The starting design is a 114-residue nanobody (VHH) against a bacterial DUF1904 domain-containing protein, and the prediction gives it no settled position on that target.

Target sequence: MPQIKVRGVEIDTICKLSGPLINELAELTGSSQDDFTLELLNSAFIANGGVVPGYPFVEVAWFDRGQEAQDHAAKIITRLIHEAGYPSVDIMFTILDKSRYYENGEHY

Starting nanobody: QVQLVESGGGLVQAEGSLRLSCLVSGDVDDWYSAGWYRQAPGKQREFVARIMYDGTTSYADSVRGRFTISKDNSKKTLYLQMGSLQPEDTAVYYCRLLADGPYWGQGTQVTVSS

A model of the two together, with the target as the first chain:
Amino acid sequence: MPQIKVRGVEIDTICKLSGPLINELAELTGSSQDDFTLELLNSAFIANGGVVPGYPFVEVAWFDRGQEAQDHAAKIITRLIHEAGYPSVDIMFTILDKSRYYENGEHY
Amino acid sequence: QVQLVESGGGLVQAEGSLRLSCLVSGDVDDWYSAGWYRQAPGKQREFVARIMYDGTTSYADSVRGRFTISKDNSKKTLYLQMGSLQPEDTAVYYCRLLADGPYWGQGTQVTVSS
């Protein structure tokens, strides 16, 4: 059920990245690749009243796996984004509460 | 620069045992997964076993109970102890390390005769 949302990356690039990204994250977490959701969010970045260039910004929402796993995940994402030609990336993790996450009416 | 060198393959009779070794050379920071894969002629490479940075192990169903993965950090060596070998275990066995990227060894042949 890890949820990955990406802004500031071109669609063709994230499509090419999706295989290696999900494969390495699934291995890291001991999860099935089918447990992951990867979305590209179309967004406009705004500053000083105008549209400005965006940058890669990645949100990962998941159940807490500890700091070491989180650090490894951040490094995997950063490496793949850098290899795709983006010199900068910011990553934010949101730790989900199992009792507040529902699938088909049942929480974890 | 990270390099992986496998050894310990060979010819063995059915029900026999082998121990594969994978020597990791170079600076290996931030590895999180180490494992063994195999490829039989005409087939796709398949997962065999892995050990994670936290010591957690996983095995393919076809080898569970017969194979044991382990590591010796002082020797920078990954091991695969293979027991109760069958002809269908015949393959080239590859060591893999995930760290600042994926690294693969060149493979070692295991041949199990009936």
């Amino acid at each position: 059920m890890p949820q990955i949302k990406v802004r500031g990356v071109e669609i063709d690039t994230i499509c090419k990245l999706s295989g290696p990204l999900i494969n390495e994250l699934a291995e890291l977490t001991g999860s099935s690749q089918d447990d992951f959701t990867l979305e590209l969010l179309n967004s406009a970045f705004i500053a000083n009243g105008g549209v400005v260039p965006g940058y890669p910004f990645v949100e990962v929402a998941w159940f807490d796996r500890g700091q070491e796993a989180q650090d490894h995940a951040a490094k995997i994402i950063t490496r793949l984004i850098h290899e795709a030609g983006y010199p900068s990336v910011d990553i934010m993790f949101t730790i989900l509460d199992k009792s507040r996450y529902y699938e088909n009416g049942e929480h974890y | 620069q990270v390099q992986l060198v496998e050894s310990g393959g060979g010819l063995v009779q059915a029900e026999g045992s082998l121990r594969l070794s994978c020597l990791v050379s170079g600076d290996v920071d931030d590895w999180y997964s180490a494992g063994w894969y195999r490829q039989a002629p005409g087939k796709q490479r398949e997962f065999v076993a892995r050990i994670m940075y936290d010591g957690t192990t996983s095995y393919a169903d076809s080898v569970r109970g017969r194979f044991t993965i382990s590591k010796d950090n002082s020797k920078k060596t990954l091991y695969l102890q293979m027991g109760s070998l069958q002809p269908e275990d015949t393959a080239v066995y590859y060591c893999r390390l995930l760290a600042d990227g994926p690294y693969w060894g060149q493979g070692t042949q295991v041949t199990v005769s009936s």

All structures and effects on binding described here are computed, not measured. Numbering runs sequentially along each chain rather than following an antibody scheme. Each candidate is built from and compared with the reference, the best design so far.

Y32F/G101N scores below the starting design. It removes a hydroxyl from CDR1 and replaces a flexible CDR3 glycine with an amide-bearing residue. Neither design docks reliably, so contacts cannot explain the difference.

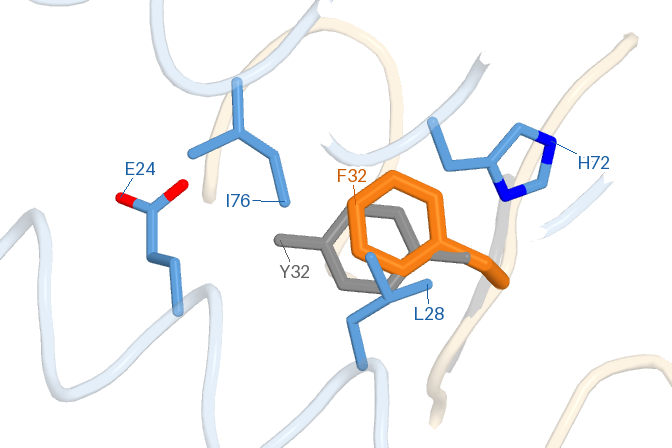
Y32F with target Glu24, Leu28, His72 and Ile76, with the old side chain in gray, the new one in orange and target residues in blue. In every panel, a dashed line is a polar contact in that particular model; some don't hold up in repeat predictions, and the text doesn't count them.

W31G/T56S/G101S underperforms in silico. CDR1 loses a large aromatic side chain, CDR2 loses a methyl group and CDR3 gains a small polar side chain. The nanobody's placement remains uncertain.

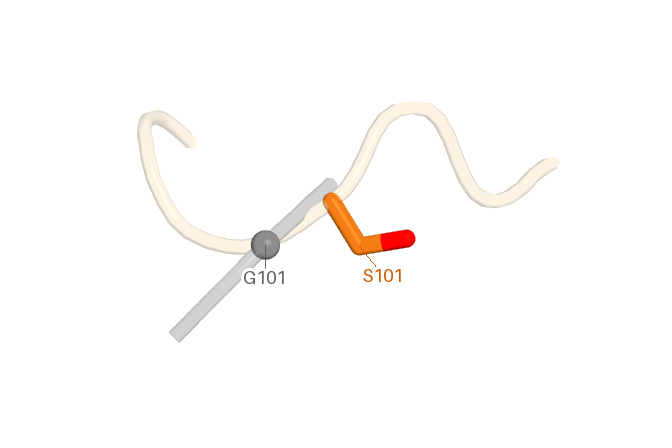
G101S, with the old binder overlaid on the new pose and no target residue near enough to draw.

For D100R/G101Y, the predicted effect is negative. The changes reverse a charge in CDR3 and put a bulky ring beside it, without producing a dependable interface.

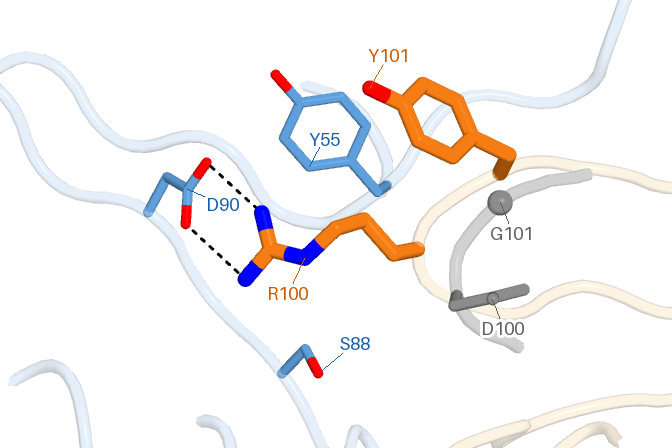
D100R/G101Y near target Tyr55, Ser88 and Asp90, with the old binder overlaid on the new pose.

Y32F/S33A/Y53F comes out behind in the prediction. Each change removes a hydroxyl, making CDR1 and CDR2 more hydrophobic, but in this background that is not enough to settle the nanobody on a site.

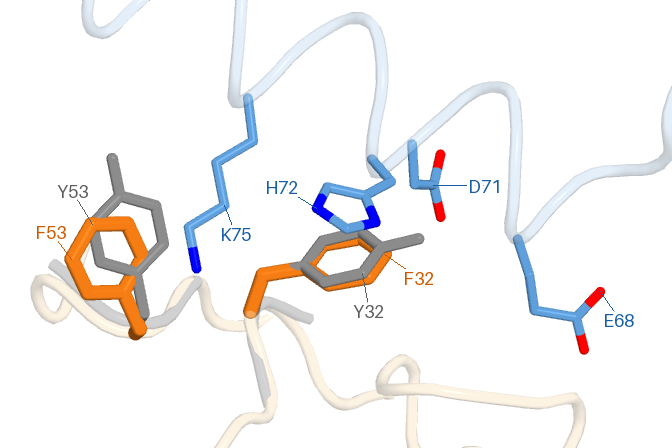
Y32F and Y53F near target Glu68, Asp71, His72 and Lys75, with the old binder overlaid on the new pose.

Y53K/R96S/G101W scores below the reference. CDR2 trades a ring for a positive charge, while CDR3 loses a positive charge and gains a ring. There are no trustworthy contacts to interpret.

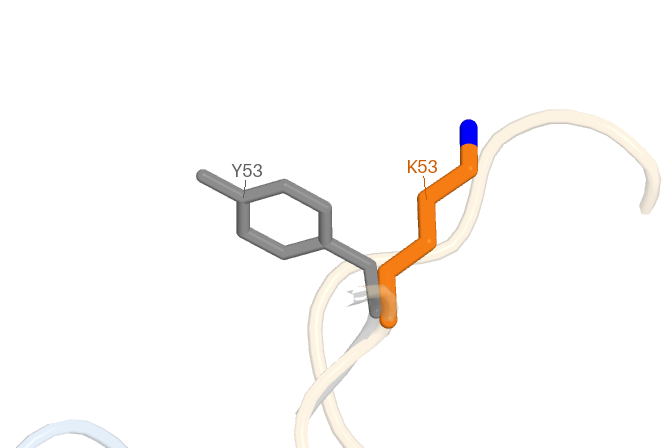
Y53K, with the old binder overlaid on the new pose and no target residue close enough to show.

The predicted effect of Y53E/R96V/L98T is negative. An acid replaces the CDR2 tyrosine, and short branched side chains replace two longer ones in CDR3. The binding mode stays unresolved, and the starting design remains the reference.

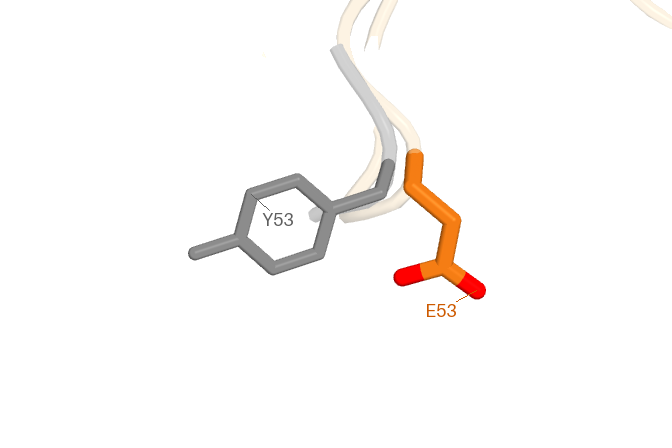
Y53E, with the old binder overlaid on the new pose and no target residue within drawing range.

Y53F/D100E/G101N outperforms the reference in silico by a wide margin and takes its place. The nanobody now sits in a defined way across two target helices. Its Phe53, in CDR2, packs against the target's Leu28, Glu68, Ala69 and His72, where a nonpolar ring plausibly suits the leucine, alanine and histidine surfaces. In CDR3, Glu100 rests against target Lys75 and hydrogen-bonds through its backbone to target Arg79, while Asn101 only grazes the target's Arg79 and Glu83.

Y53F and G101N each appeared in an earlier candidate that scored below the start. The gain may therefore depend on Glu100 or on the combination, but no change is isolated.

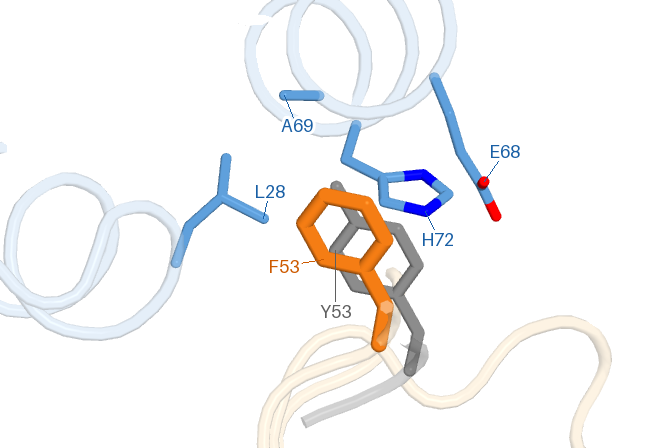
Y53F with target Leu28, Glu68, Ala69 and His72.

S33T/S58N scores above the reference, and both changes are carried forward. In CDR1, Ser33 simply lay against target Glu27. Thr33 keeps that contact and hydrogen-bonds to the backbone of target Glu27 and Leu28. In CDR2, Asn58 brushes the target's loop residue Gly30, where serine had no lasting contact.

Elsewhere, binder Asp30 gains a hydrogen bond to target His72, and binder Leu98 reaches target Ile76. The binder's Arg50 leaves target Glu27, and its Met52 and Phe53 leave target Leu28. The new hydrogen bonds may outweigh the lost packing.

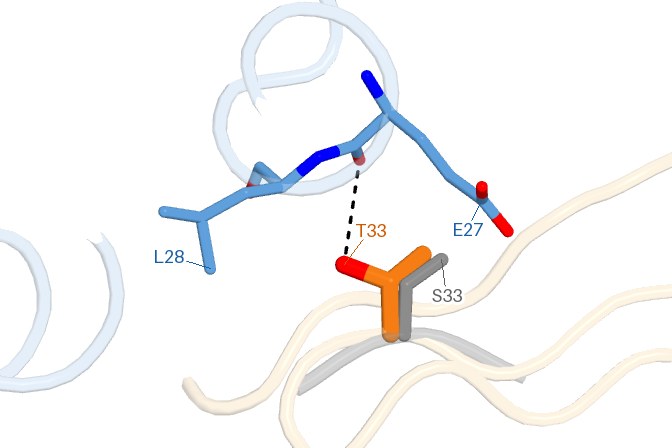
S33T with target Glu27 and Leu28.

T33S/E100D comes out far behind in the prediction. Both changes restore starting residues, and the defined pose disappears, along with Thr33's hydrogen bonding and Glu100's contacts with target Lys75 and Arg79. Ser33 was compatible with docking earlier, which casts some suspicion on the shorter acid at position 100, though the two effects cannot be separated.

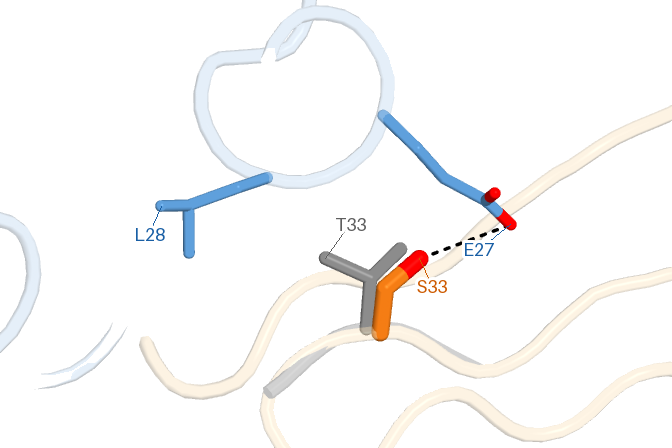
T33S with target Glu27 and Leu28.

Y32F/T33A/M52I has a positive predicted effect and becomes the reference. Binder Phe32 keeps the tyrosine's packing on target Leu28, His72 and Ile76 and adds Lys75, a largely hydrophobic setting that should suit a plain ring. Ala33 gives up threonine's hydrogen bonds but stays against target Glu27, so those bonds appear dispensable. Ile52 keeps methionine's contact with target Thr29 but not with Gly30.

Binder Arg50 returns to target Glu27, and Phe53 to target Leu28, while Leu98 loses target Ile76. Binder Asp30 loses its hydrogen bond to target His72 but also escapes the like charge of target Glu68. Better ring packing and less repulsion could both contribute. The same Phe32, Ala33 and Phe53 scored below the start when introduced together, so their value seems to depend on the rest of the binder.

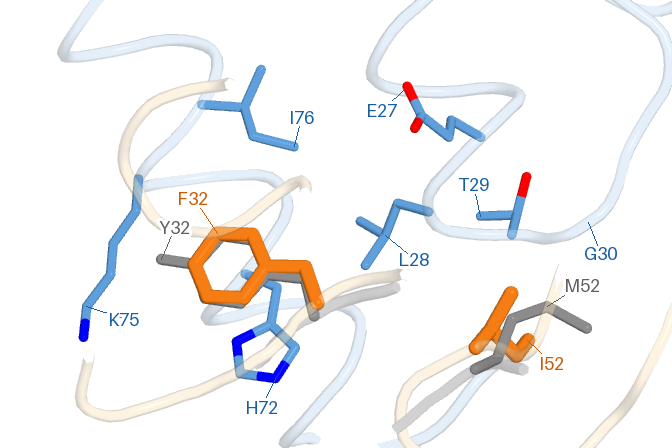
Y32F and M52I with target Glu27, Leu28, Thr29, Gly30, His72, Lys75 and Ile76.

I52N/R96Y/P102K scores far below the reference and no longer docks convincingly. In the reference, Ile52 packs on target Thr29, Arg96 in CDR3 forms a salt bridge with target Glu27, and Pro102 skims target Glu24 and Arg79. Tyrosine cannot replace that charge pair, which is one likely cost alongside a more polar residue 52 and a less constrained CDR3.

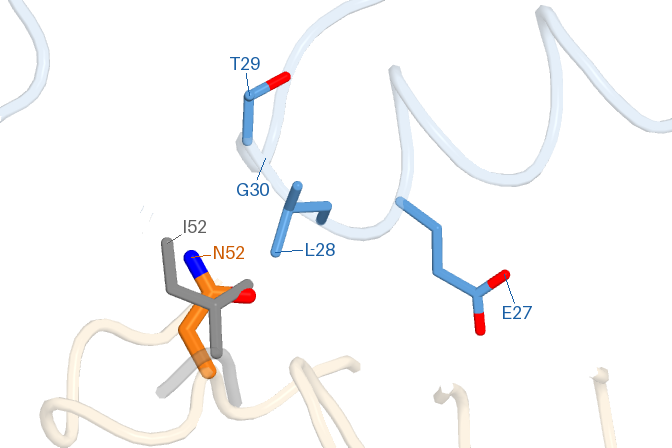
I52N near target Glu27, Leu28, Thr29 and Gly30, with the candidate overlaid on the reference pose.

The predicted effect of I52D/N101H/P102V is strongly negative, and the placement becomes uncertain. Aspartate puts a charge where Ile52 packed against target Thr29, on a helix that is already acidic. Asn101 and Pro102 made only glancing contacts, so any cost of replacing them may come through the shape of CDR3.

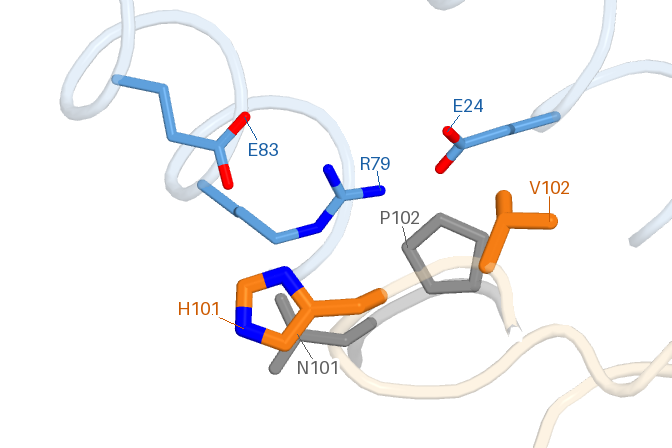
P102V and N101H near target Glu24, Arg79 and Glu83, with the candidate overlaid on the reference pose.

F32D/N101R underperforms badly in silico, although it still docks. Asp32 stays against target Leu28 and His72 and hydrogen-bonds to the histidine, but loses the ring's contacts with Lys75 and Ile76. Arg101 now lies against target Arg79, bringing positive residues together. Binder Ile52 gains target Leu28, and binder Asp30 loses target His72. A new hydrogen bond seems poor compensation for putting an acid on a hydrophobic patch, though the arginine may share the blame.

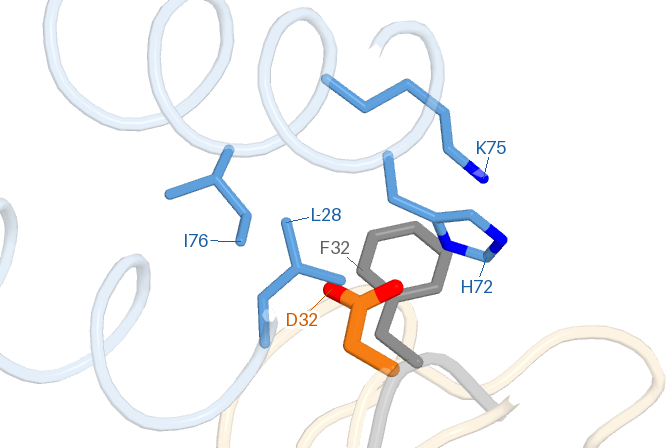
F32D with target Leu28, His72, Lys75 and Ile76.

With F53Y/R96Y/L98A, the design falls far behind in the prediction and has no reliable pose. A hydroxyl returns to the ring that packed between the target's helices, and the salt bridge to target Glu27 is removed. Alanine also lacks the reach of Leu98, which covered target Glu24, Glu27 and Leu28. Any of these could matter.

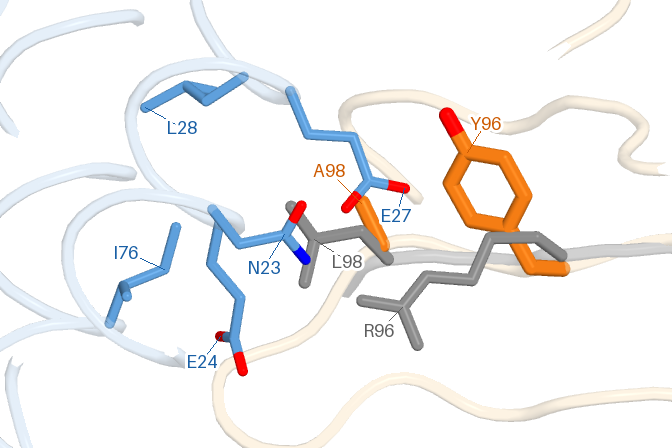
L98A and R96Y near target Asn23, Glu24, Glu27, Leu28 and Ile76, with the candidate overlaid on the reference pose.

D30E/L98F scores well below the reference, with the docking again in doubt. Both changes keep the chemical class but add size, one where Asp30 met target His72 and the other where Leu98 lay along the target's Glu24–Leu28 stretch. One or both sites may have little spare room.

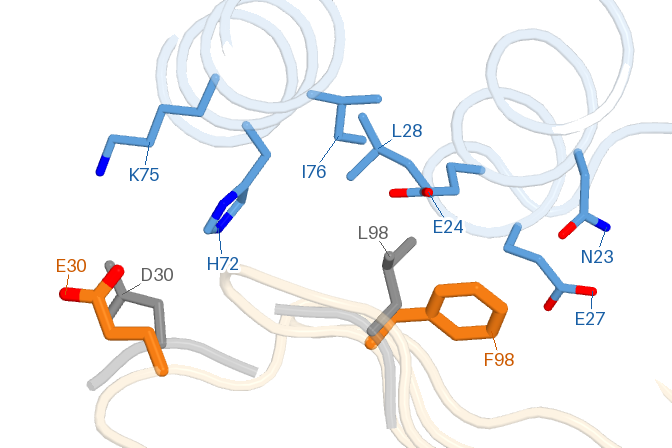
L98F and D30E with target Asn23, Glu24, Glu27, Leu28, His72, Lys75 and Ile76.

L98V/P102V has a large negative predicted effect and leaves no clear binding mode. Valine is hydrophobic but shorter than leucine, so it may not reach the same target helix, and losing proline may loosen CDR3. Together with the alanine and phenylalanine candidates, this suggests that shape matters at position 98, although it is never changed alone.

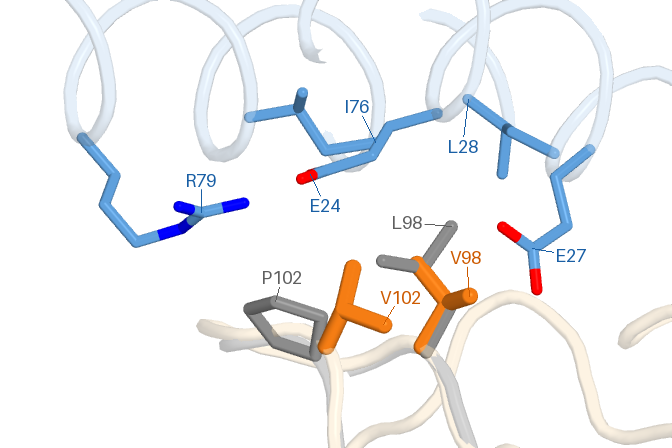
L98V/P102V near target Glu24, Glu27, Leu28, Ile76 and Arg79, with the candidate overlaid on the reference pose.

R50F/N101G underperforms by a wide margin in silico, and its position on the target is unresolved. Phenylalanine removes the positive CDR2 side chain that lay against target Glu27. Glycine removes only light contacts with target Arg79 and Glu83, but may make CDR3 more mobile.

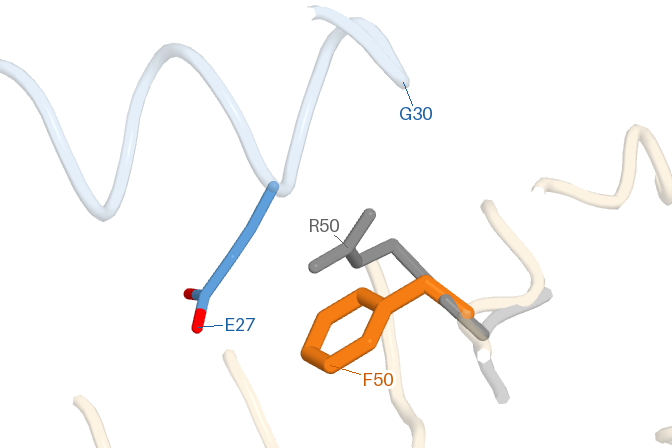
R50F with target Glu27 and Gly30.

N58D/R96F/L98D comes out far behind in the prediction, with no dependable pose. Asp58 replaces the amide resting on target Gly30, Phe96 cannot form the salt bridge, and Asp98 puts an acid where leucine met target Glu24 and Glu27. All three make the binder more negative opposite an acidic stretch, so repulsion is a reasonable explanation.

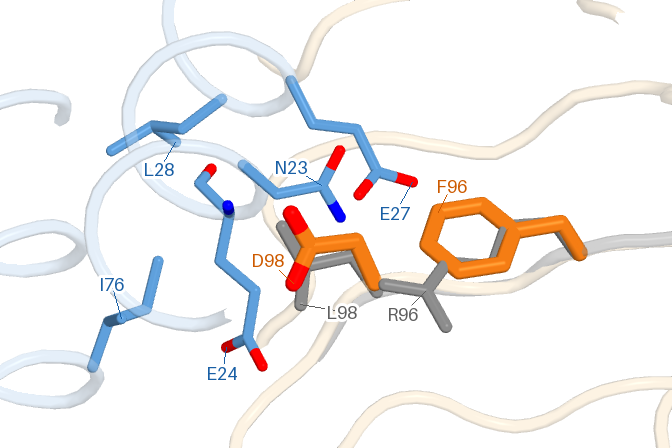
L98D and R96F near target Asn23, Glu24, Glu27, Leu28 and Ile76, with the candidate overlaid on the reference pose.

A33S/E100D/P102S scores far below the reference while remaining docked. Ser33 hydrogen-bonds to target Glu27, where alanine only packed. Asp100 keeps the backbone hydrogen bond to target Arg79, so glutamate is not essential for that bond. Ser102 still grazes target Glu24 but no longer Arg79.

The binder also gains salt bridges from Asp30 to target Lys75 and from Arg50 to target Glu27, plus a hydrogen bond from Tyr37 to that glutamate. It loses the packing of Asp30, Phe32 and Ile52 on target His72, Lys75 and Thr29, respectively. The added polar contacts apparently do not repay the lost packing or a possibly looser CDR3.

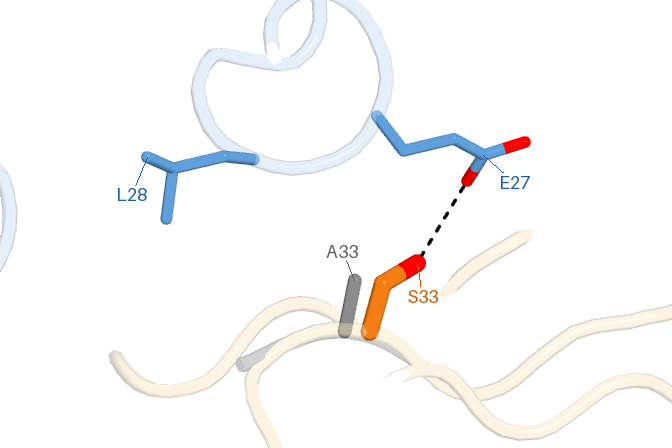
A33S with target Glu27 and Leu28.

The best design overall is the Y32F/T33A/M52I candidate, which carries Y32F/S33A/M52I/Y53F/S58N/D100E/G101N relative to the start. It scores far above the starting design, and its predicted interface is well defined.

Final nanobody: QVQLVESGGGLVQAEGSLRLSCLVSGDVDDWFAAGWYRQAPGKQREFVARIIFDGTTNYADSVRGRFTISKDNSKKTLYLQMGSLQPEDTAVYYCRLLAENPYWGQGTQVTVSS

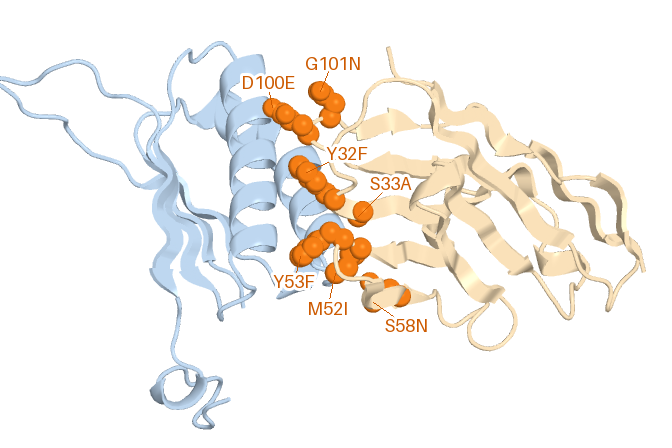
The final complex, with the target in pale blue, the binder in pale orange and side chains that differ from the start as orange spheres.

The predictions favor a binder that spans two target helices with hydrophobic rings: Phe32 on target Leu28, His72, Lys75 and Ile76, and Phe53 on target Leu28, Glu68, Ala69 and His72. Along the acidic helix, they favor a medium-sized aliphatic Leu98 and positive side chains facing target Glu27, with Arg96 forming the salt bridge and Arg50 packing against it. Small Ala33 sits against the same glutamate. At the edges, the binder's Ile52 meets target Thr29, Asn58 meets target Gly30, Asp30 meets target His72, and the backbone of Glu100 bonds to target Arg79.

The predictions disfavor acids at binder positions 32, 52 and 98, removing either arginine, resizing Leu98, shortening Glu100, and replacing Asn101 or Pro102 despite their light contacts. They also caution against trading packing for extra polar contacts. Because every candidate combines changes, these preferences are inferences from combinations rather than established effects of single residues.